The target was a DUF6894 domain-containing protein from Sphingomonas.

Target sequence: MIQIVDRQEQLLYEPAMPIFHIHIINQHSDCPDPEGHDLIDLEVARRVAIAGVREFLAHEIVKKGMLDLRGRVNIEDDEGVILASFPFDDAINVVGRAAV

Starting minibinder sequence: MEEEDDEEVKEVLLEQLEEFAEELSGDYKSKIRSLRRKLKNEPYAVALTIFRIRFEFLKEEAEDDDDDEEEIEKAYNRLLSAVRTVKKRLRRRR

Folding the sequences together gives this model.
């Protein structure tokens, strides 16, 4: 069977879940998402993306002692259209110092 | 949406991670088992994202050893293939 994306959508009420590609992009390296995620909607995709950014940032803190917020995440559909984009700042809250 | 479908995909991922850990020794074995434990406590969608990100980190750590990098890349492709197979089966059920 060729890729599941075929003409079955024309024949009946097809509940094919949307696919969201969650690309993490920073100044030094990327964490692309070529496979994507079958998720119910964009709101869920945003929550997954926030968790991914937090994981990415946590790794850099552990490895380098650095919190580098100059990156962003792009959430795209299968056609490469950007459905949402937000900076790493939106995934975390920095507390305990005057953030300037 | 069915929590059973999500659970089935996550269980396959966890099984594949343990199989991979059994092939490893030292730091990589410990890291893969730690990853498996972390994913077990996360919802499926989050677990898949963390899985992808953590494997990119493992590949970066292995860049200085061609044998380690190749082993990690083969394992990633195997795990990804298993996930694809389960997702394909679940889409057919819908």
């Amino acid at each position: 069977m060729i890729q599941i994306v075929d003409r079955q959508e024309q024949l009946l009420y097809e509940p094919a879940m949307p696919i969201f590609h969650i690309h993490i992009i920073n100044q030094h390296s990327d964490c692309p998402d070529p496979e994507g995620h079958d998720l119910i909607d964009l709101e869920v995709a945003r929550r997954v993306a926030i968790a991914g950014v937090r994981e990415f940032l946590a790794h850099e803190i552990v490895k380098k002692g650095m919190l580098d917020l100059r990156g962003r995440v792009n959430i795209e559909d299968d056609e490469g259209v950007i459905l949402a984009s937000f900076p790493f700042d939106d995934a975390i809250n920095v507390v305990g110092r005057a953030a300037v | 949406m069915e929590e059973e479908d999500d659970e089935e995909v996550k269980e396959v991922l966890l099984e594949q991670l343990e199989e991979f850990a059994e092939e490893l020794s030292g730091d990589y074995k410990s890291k893969i088992r730690s990853l498996r434990r972390k994913l077990k406590n996360e919802p499926y969608a989050v677990a898949l994202t963390i899985f992808r990100i953590r494997f990119e980190f493992l590949k970066e750590e292995a860049e200085d050893d061609d044998d380690d990098e190749e082993e990690i890349e083969k394992a990633y492709n195997r795990l990804l293939s298993a996930v694809r197979t389960v997702k394909k089966r679940l889409r057919r059920r819908r």

All structures and effects on binding described here were computed, not measured.

The first trial made the substitution K87I in the binder's fourth helix, where the lysine grazed target G36 and D38. The predicted interface was likely worse than that of the starting design, which remained the current lead. Isoleucine kept only a marginal contact with D38, and binder R84 lost its salt bridge to target E35. Positive charge probably suited this acidic loop.

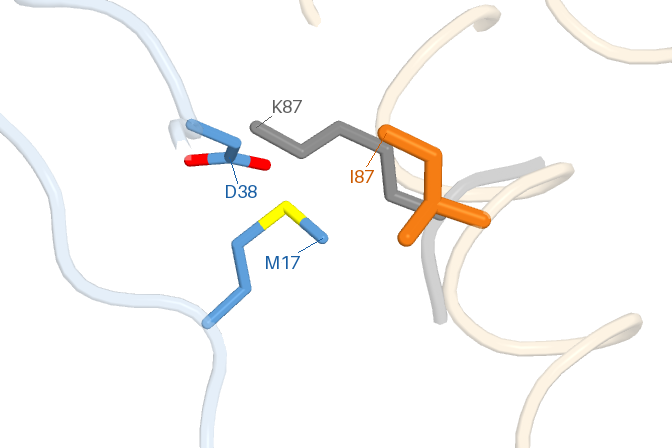
K87I near target M17 and D38, with the old binder overlaid on the new pose, the old side chain gray, the new one orange and target residues blue. Dashes in these pictures mark polar contacts in a single prediction; the discussion ignores those that don't recur across predictions.

The second trial combined I50F and I53V in the third helix. I50 lay against target E55, and I53 nestled among target I24, C31, G52 and F56. The complex was predicted to form less readily. F50 added target A51, while V53 touched E55 and F56 but no longer I24, C31 or G52. The lost packing may have mattered, though neither substitution could be blamed separately.

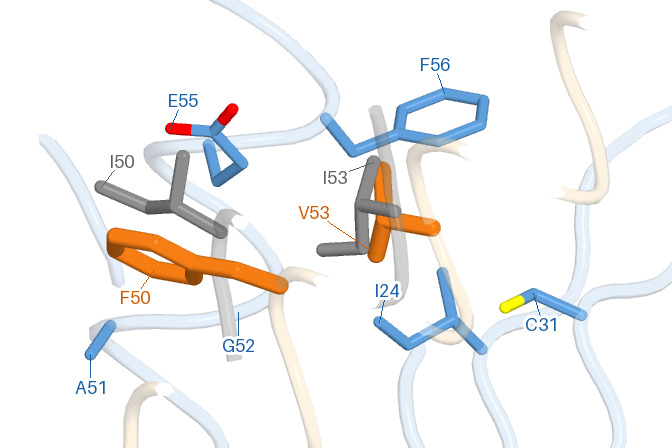
I53V and I50F with target I24, C31, A51, G52, E55 and F56.

Next, I50F was paired with E56M, replacing a third-helix glutamate that rested on target C31. This binder was expected to bind about as tightly as the current lead. F50 again reached target A51, and M56 met target F56 instead of C31, so contacts were rearranged without evident gain.

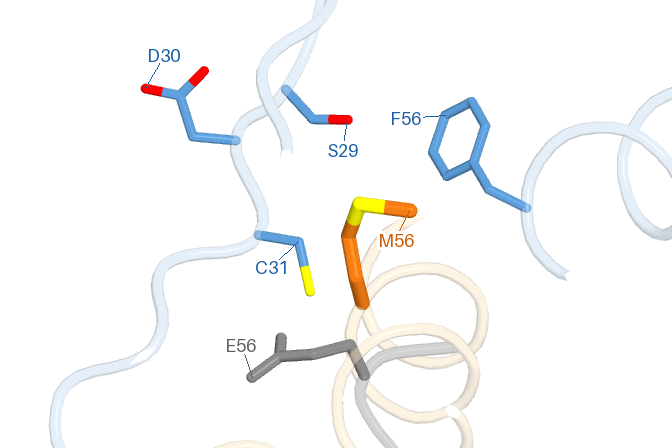
E56M with target S29, D30, C31 and F56.

R84Y and K87S together changed the arginine that formed a salt bridge with target E35 and the lysine near target G36 and D38. In the model, they appeared to impair binding. Y84 hydrogen-bonded to the backbone of G36, while S87 had no lasting contact. That bond probably could not make up for removing positive charges beside an acidic loop.

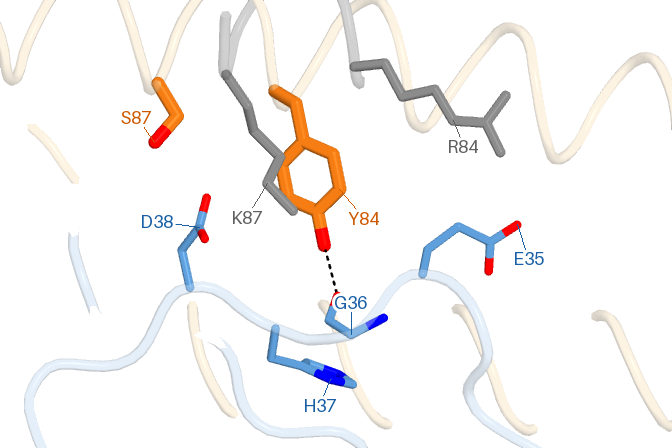
R84Y and K87S with target E35, G36, H37 and D38.

The fifth trial tested R52W with R84M. R52, in the third helix, hydrogen-bonded to the backbone of target I22, C31 and P32 and formed a salt bridge with target D33; R84 paired with target E35. The binder was predicted to underperform the current lead by a wide margin. It could not be placed reliably on the target, plausibly because neither hydrophobic replacement could reproduce arginine's charge and hydrogen bonding.

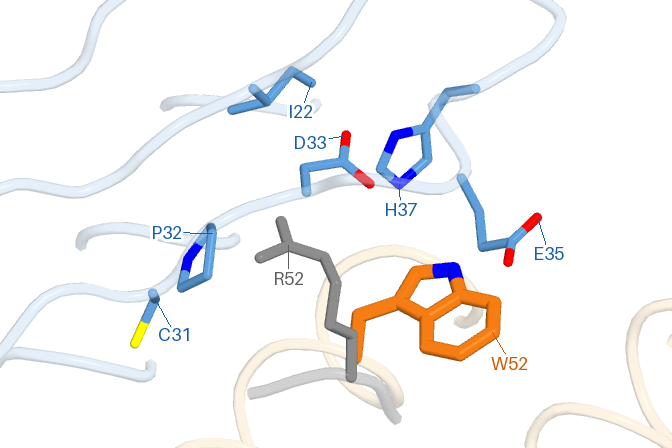
R52W with target I22, C31, P32, D33, E35 and H37.

I53V was then tried alone, shortening the side chain that sat among target I24, C31, G52 and F56. The predicted interface was likely equal to that of the current lead. Valine gave up I24 and C31 but touched G52, E55 and F56, while binder A45 gained target H37 and V48. These changes may have balanced out.

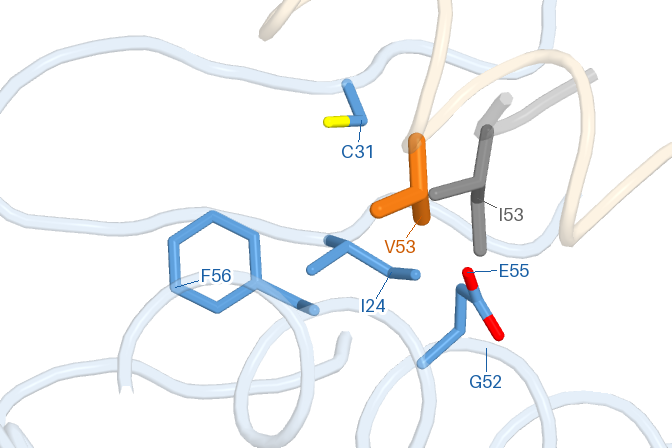
I53V with target I24, C31, G52, E55 and F56.

The seventh trial joined E56K, beside target C31, to F57L, at a third-helix position lying against target F56 and H59. The complex was predicted to form about as readily as before. K56 kept C31 and hydrogen-bonded to the backbone of target D30. L57 retained the phenylalanine's partners, suggesting that an aliphatic side chain could serve there.

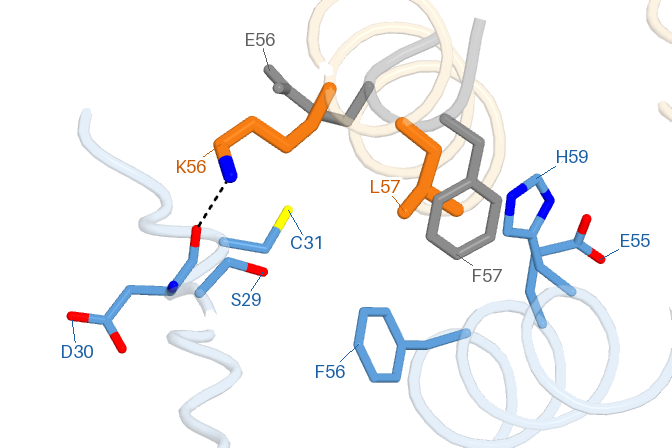
F57L and E56K with target S29, D30, C31, E55, F56 and H59.

I53S and E60Y changed the isoleucine facing target I24, C31, G52 and F56 and a third-helix glutamate that brushed target S29. This binder was expected to bind far less tightly, and no dependable binding arrangement emerged. A small polar serine probably suited the hydrophobic patch poorly, although the bulky tyrosine could also have contributed.

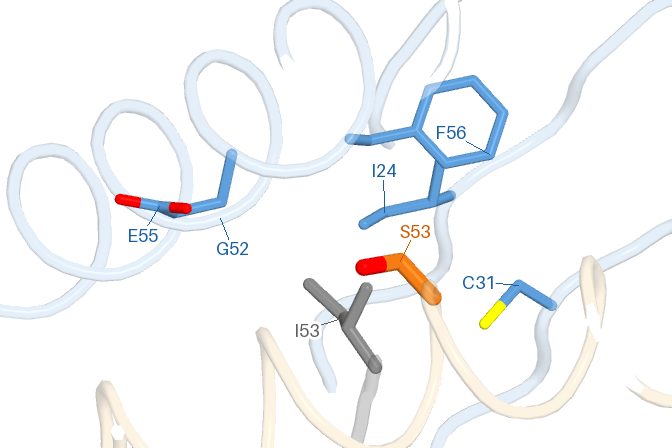
I53S with target I24, C31, G52, E55 and F56.

The ninth trial paired E56M, next to target C31, with D66E, at a fourth-helix position without steady target contact. The pair appeared to enhance modelled binding and was carried forward in the current lead. M56 touched both C31 and target F56, while E66 stayed clear of the target. Binder A45 also gained target V48, and binder F57 gained target E60. Methionine plausibly fitted its nonpolar neighbors better, but glutamate's greater preference for helices might also have helped.

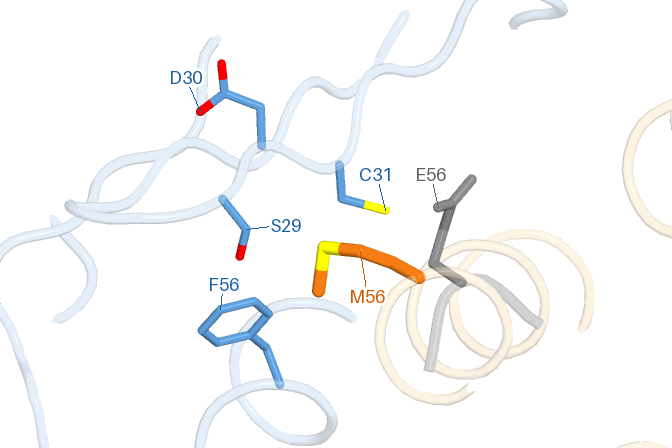
E56M with target S29, D30, C31 and F56.

K38E, in the second helix, and R54P, in the third, each replaced a salt-bridge partner of target E55. The binder was predicted to fall far short of the current lead, and its position on the target became uncertain. Glutamate could have repelled E55, and proline, which lacks a backbone amide hydrogen, could have disrupted the main binding helix.

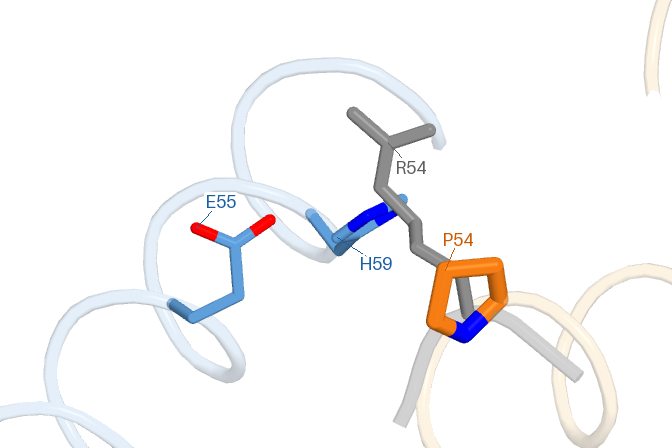
R54P with target E55 and H59.

I53V returned on the binder now carrying M56 and E66, in which I53 touched target I24, C31, G52, E55 and F56. The predicted interface was likely better, and this design became the current lead. Valine kept only G52, E55 and F56, so added contacts did not explain the gain. Because the same substitution had been neutral earlier, its value seemed to depend on its surroundings, perhaps on M56 covering C31 and F56 from the next helical turn.

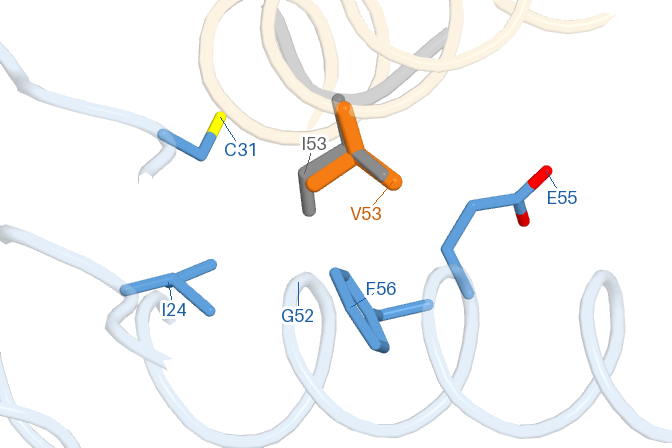
I53V with target I24, C31, G52, E55 and F56.

The twelfth trial combined F57E and L80R. F57 lay against target F56, H59 and E60, and L80, in the fourth helix, against target E35. The complex was predicted to form much less readily. E57 hydrogen-bonded to H59 but lost F56 and E60, while R80 formed a salt bridge with E35. The new polar bonds apparently could not replace the hydrophobic packing.

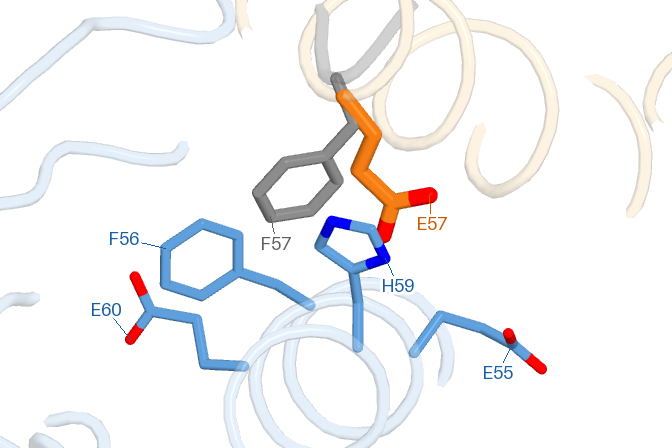
F57E with target E55, F56, H59 and E60.

E61L and L80F altered a third-helix glutamate that skimmed target H59 and K63 and the leucine beside target E35. This binder was expected to bind less tightly than the current lead. L61 made no persistent contact, and F80 still met E35. Losing a negative charge near K63 or crowding the loop with a rigid ring could each have been responsible.

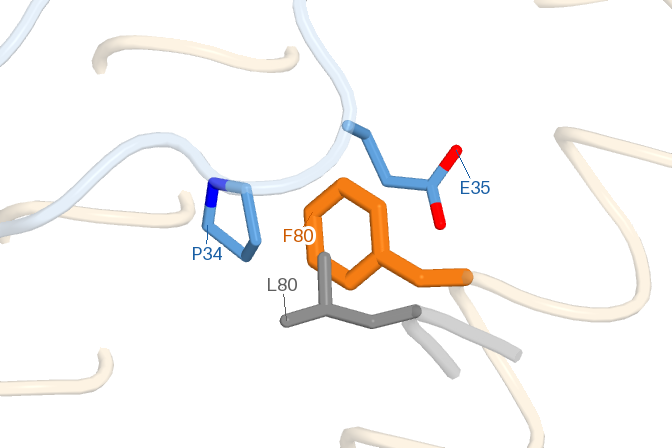
L80F with target P34 and E35.

F57I alone replaced the ring resting on target F56, H59 and E60. It appeared to leave modelled binding essentially unaffected. Isoleucine lost E60 but held F56 and H59, as leucine had, again suggesting that hydrophobic character mattered more than aromaticity.

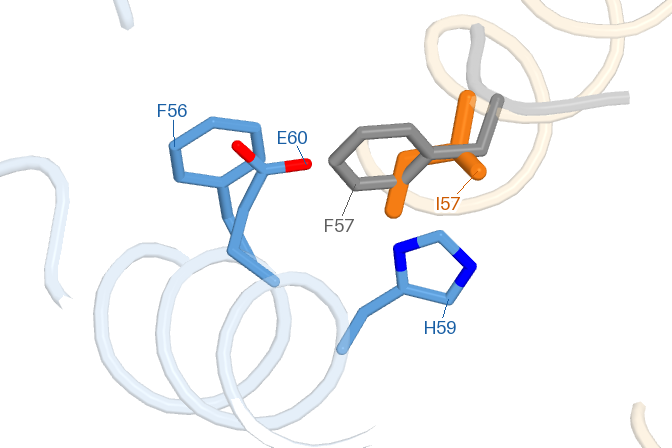
F57I with target F56, H59 and E60.

The fifteenth trial made L79I and L80M in the fourth helix, where L79 had no regular target contact and L80 touched target E35. The binder was predicted to outperform the current lead, and both substitutions were kept. I79 remained out of contact, M80 still touched E35, and binder E61 gained a hydrogen bond to target H59. Flexible methionine may have let the helices settle more favorably, but the two effects were not separated.

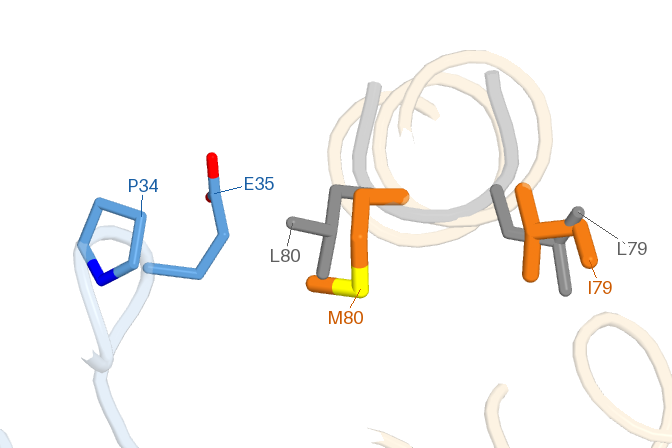
L80M and L79I with target P34 and E35.

I50F was next tested alone, at the isoleucine lying against target E55. The predicted interface was likely on a par with that of the current lead. The ring added target A51 and G52, and binder E60 formed a salt bridge with target K64, but binder V46 lost target V48. The extra bulk seemed to be accommodated without net benefit.

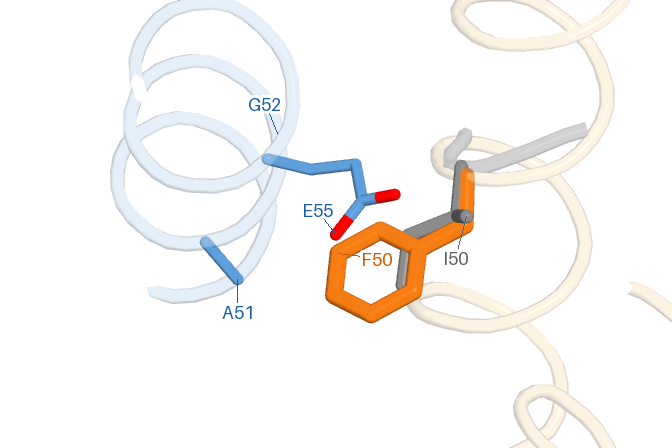
I50F with target A51, G52 and E55.

R52I replaced the arginine that bonded to the backbone of target I22, C31 and P32 and paired with target D33. The complex was predicted to form far less readily. Isoleucine only grazed target C31, P32, D33 and H37. Binder T49 also lost its hydrogen bond to H37, and binder A45 and V46 lost target V48. As a lone substitution, this pointed to R52 as an anchor that supported neighboring contacts too.

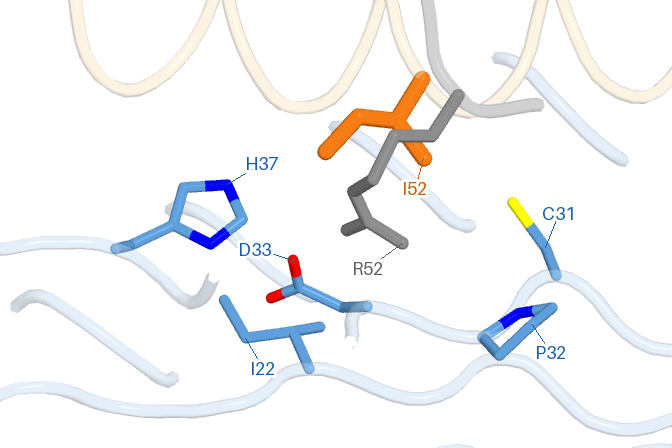
R52I with target I22, C31, P32, D33 and H37.

The eighteenth trial combined K31L, removing a second-helix charge close to the like charge of target K63, with I50F beside target E55. This binder was expected to bind less tightly. L31 made no sustained contact, F50 touched only E55, and binder R54 lost its packing and salt bridge with E55. That loss may have outweighed any relief of repulsion.

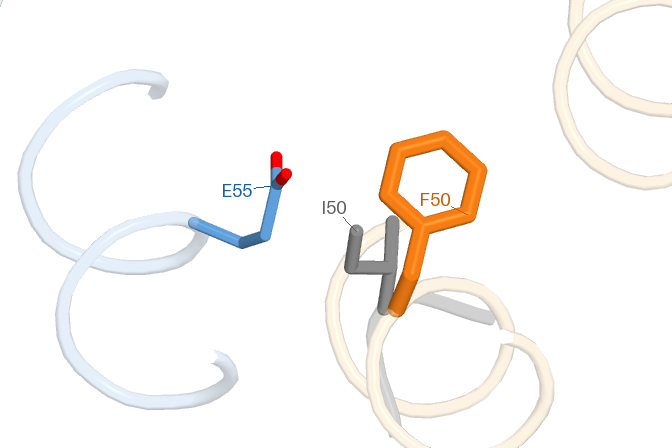
I50F with target E55.

R54Y exchanged the arginine that lay along target E55 and formed a salt bridge with it. The substitution appeared to weaken modelled binding. Tyrosine scarcely reached E55, suggesting that a long, positively charged side chain suited this glutamate better than a neutral ring.

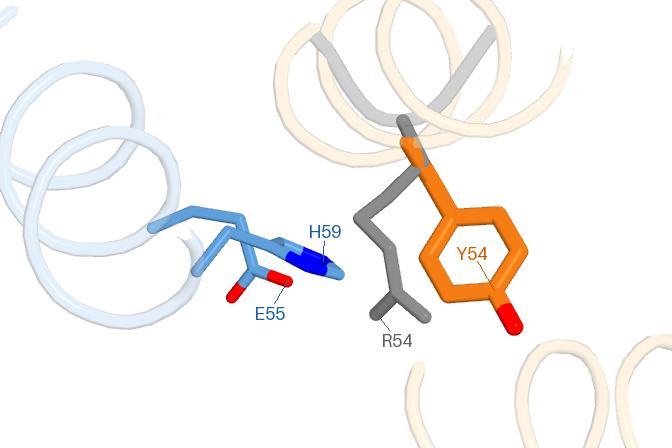
R54Y with target E55 and H59.

The best design overall came from the fifteenth trial. It carried I53V, E56M, D66E, L79I and L80M, and its confidently modelled interface was predicted to be far better than the starting one.

Final sequence: MEEEDDEEVKEVLLEQLEEFAEELSGDYKSKIRSLRRKLKNEPYAVALTIFRVRFMFLKEEAEDDEDDEEEIEKAYNRIMSAVRTVKKRLRRRR

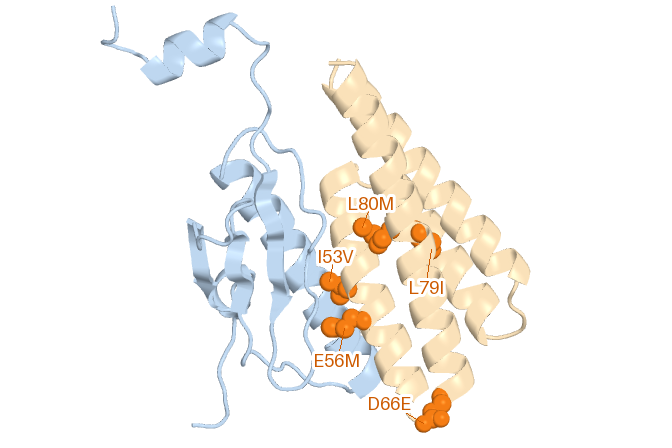
The final complex, with the target pale blue, the binder pale orange and side chains that differ from the start shown as orange spheres.

The predictions favored a binder whose third helix combined a polar anchor with a hydrophobic face. The anchor was R52, bonding to the backbone of target I22, C31 and P32 and to the charge of target D33, with binder T49 hydrogen-bonding to target H37 nearby. The hydrophobic face surrounded target F56, with valine at binder position 53, methionine at 56, and phenylalanine or a large aliphatic residue at 57. Binder A45, V46, L48 and I50 extended the packing over target H37, V48, A51 and E55, and a larger residue at 50 brought no gain.

Around this core, the predictions favored charges complementary to the target's acidic surface: binder K38 and R54 against target E55, R84 against target E35, and K87 and R91 against target D38. The best design also had methionine at binder position 80 beside target E35, and glutamate at 61 bonding to target H59. The changes to avoid were replacing R52 with a hydrophobic residue and removing the positive charge at 54 or 87. On the less certain evidence of paired substitutions, the predictions also disfavored losing R84, polar residues at 53 or 57, a negative charge at 38, and proline within the binding helix.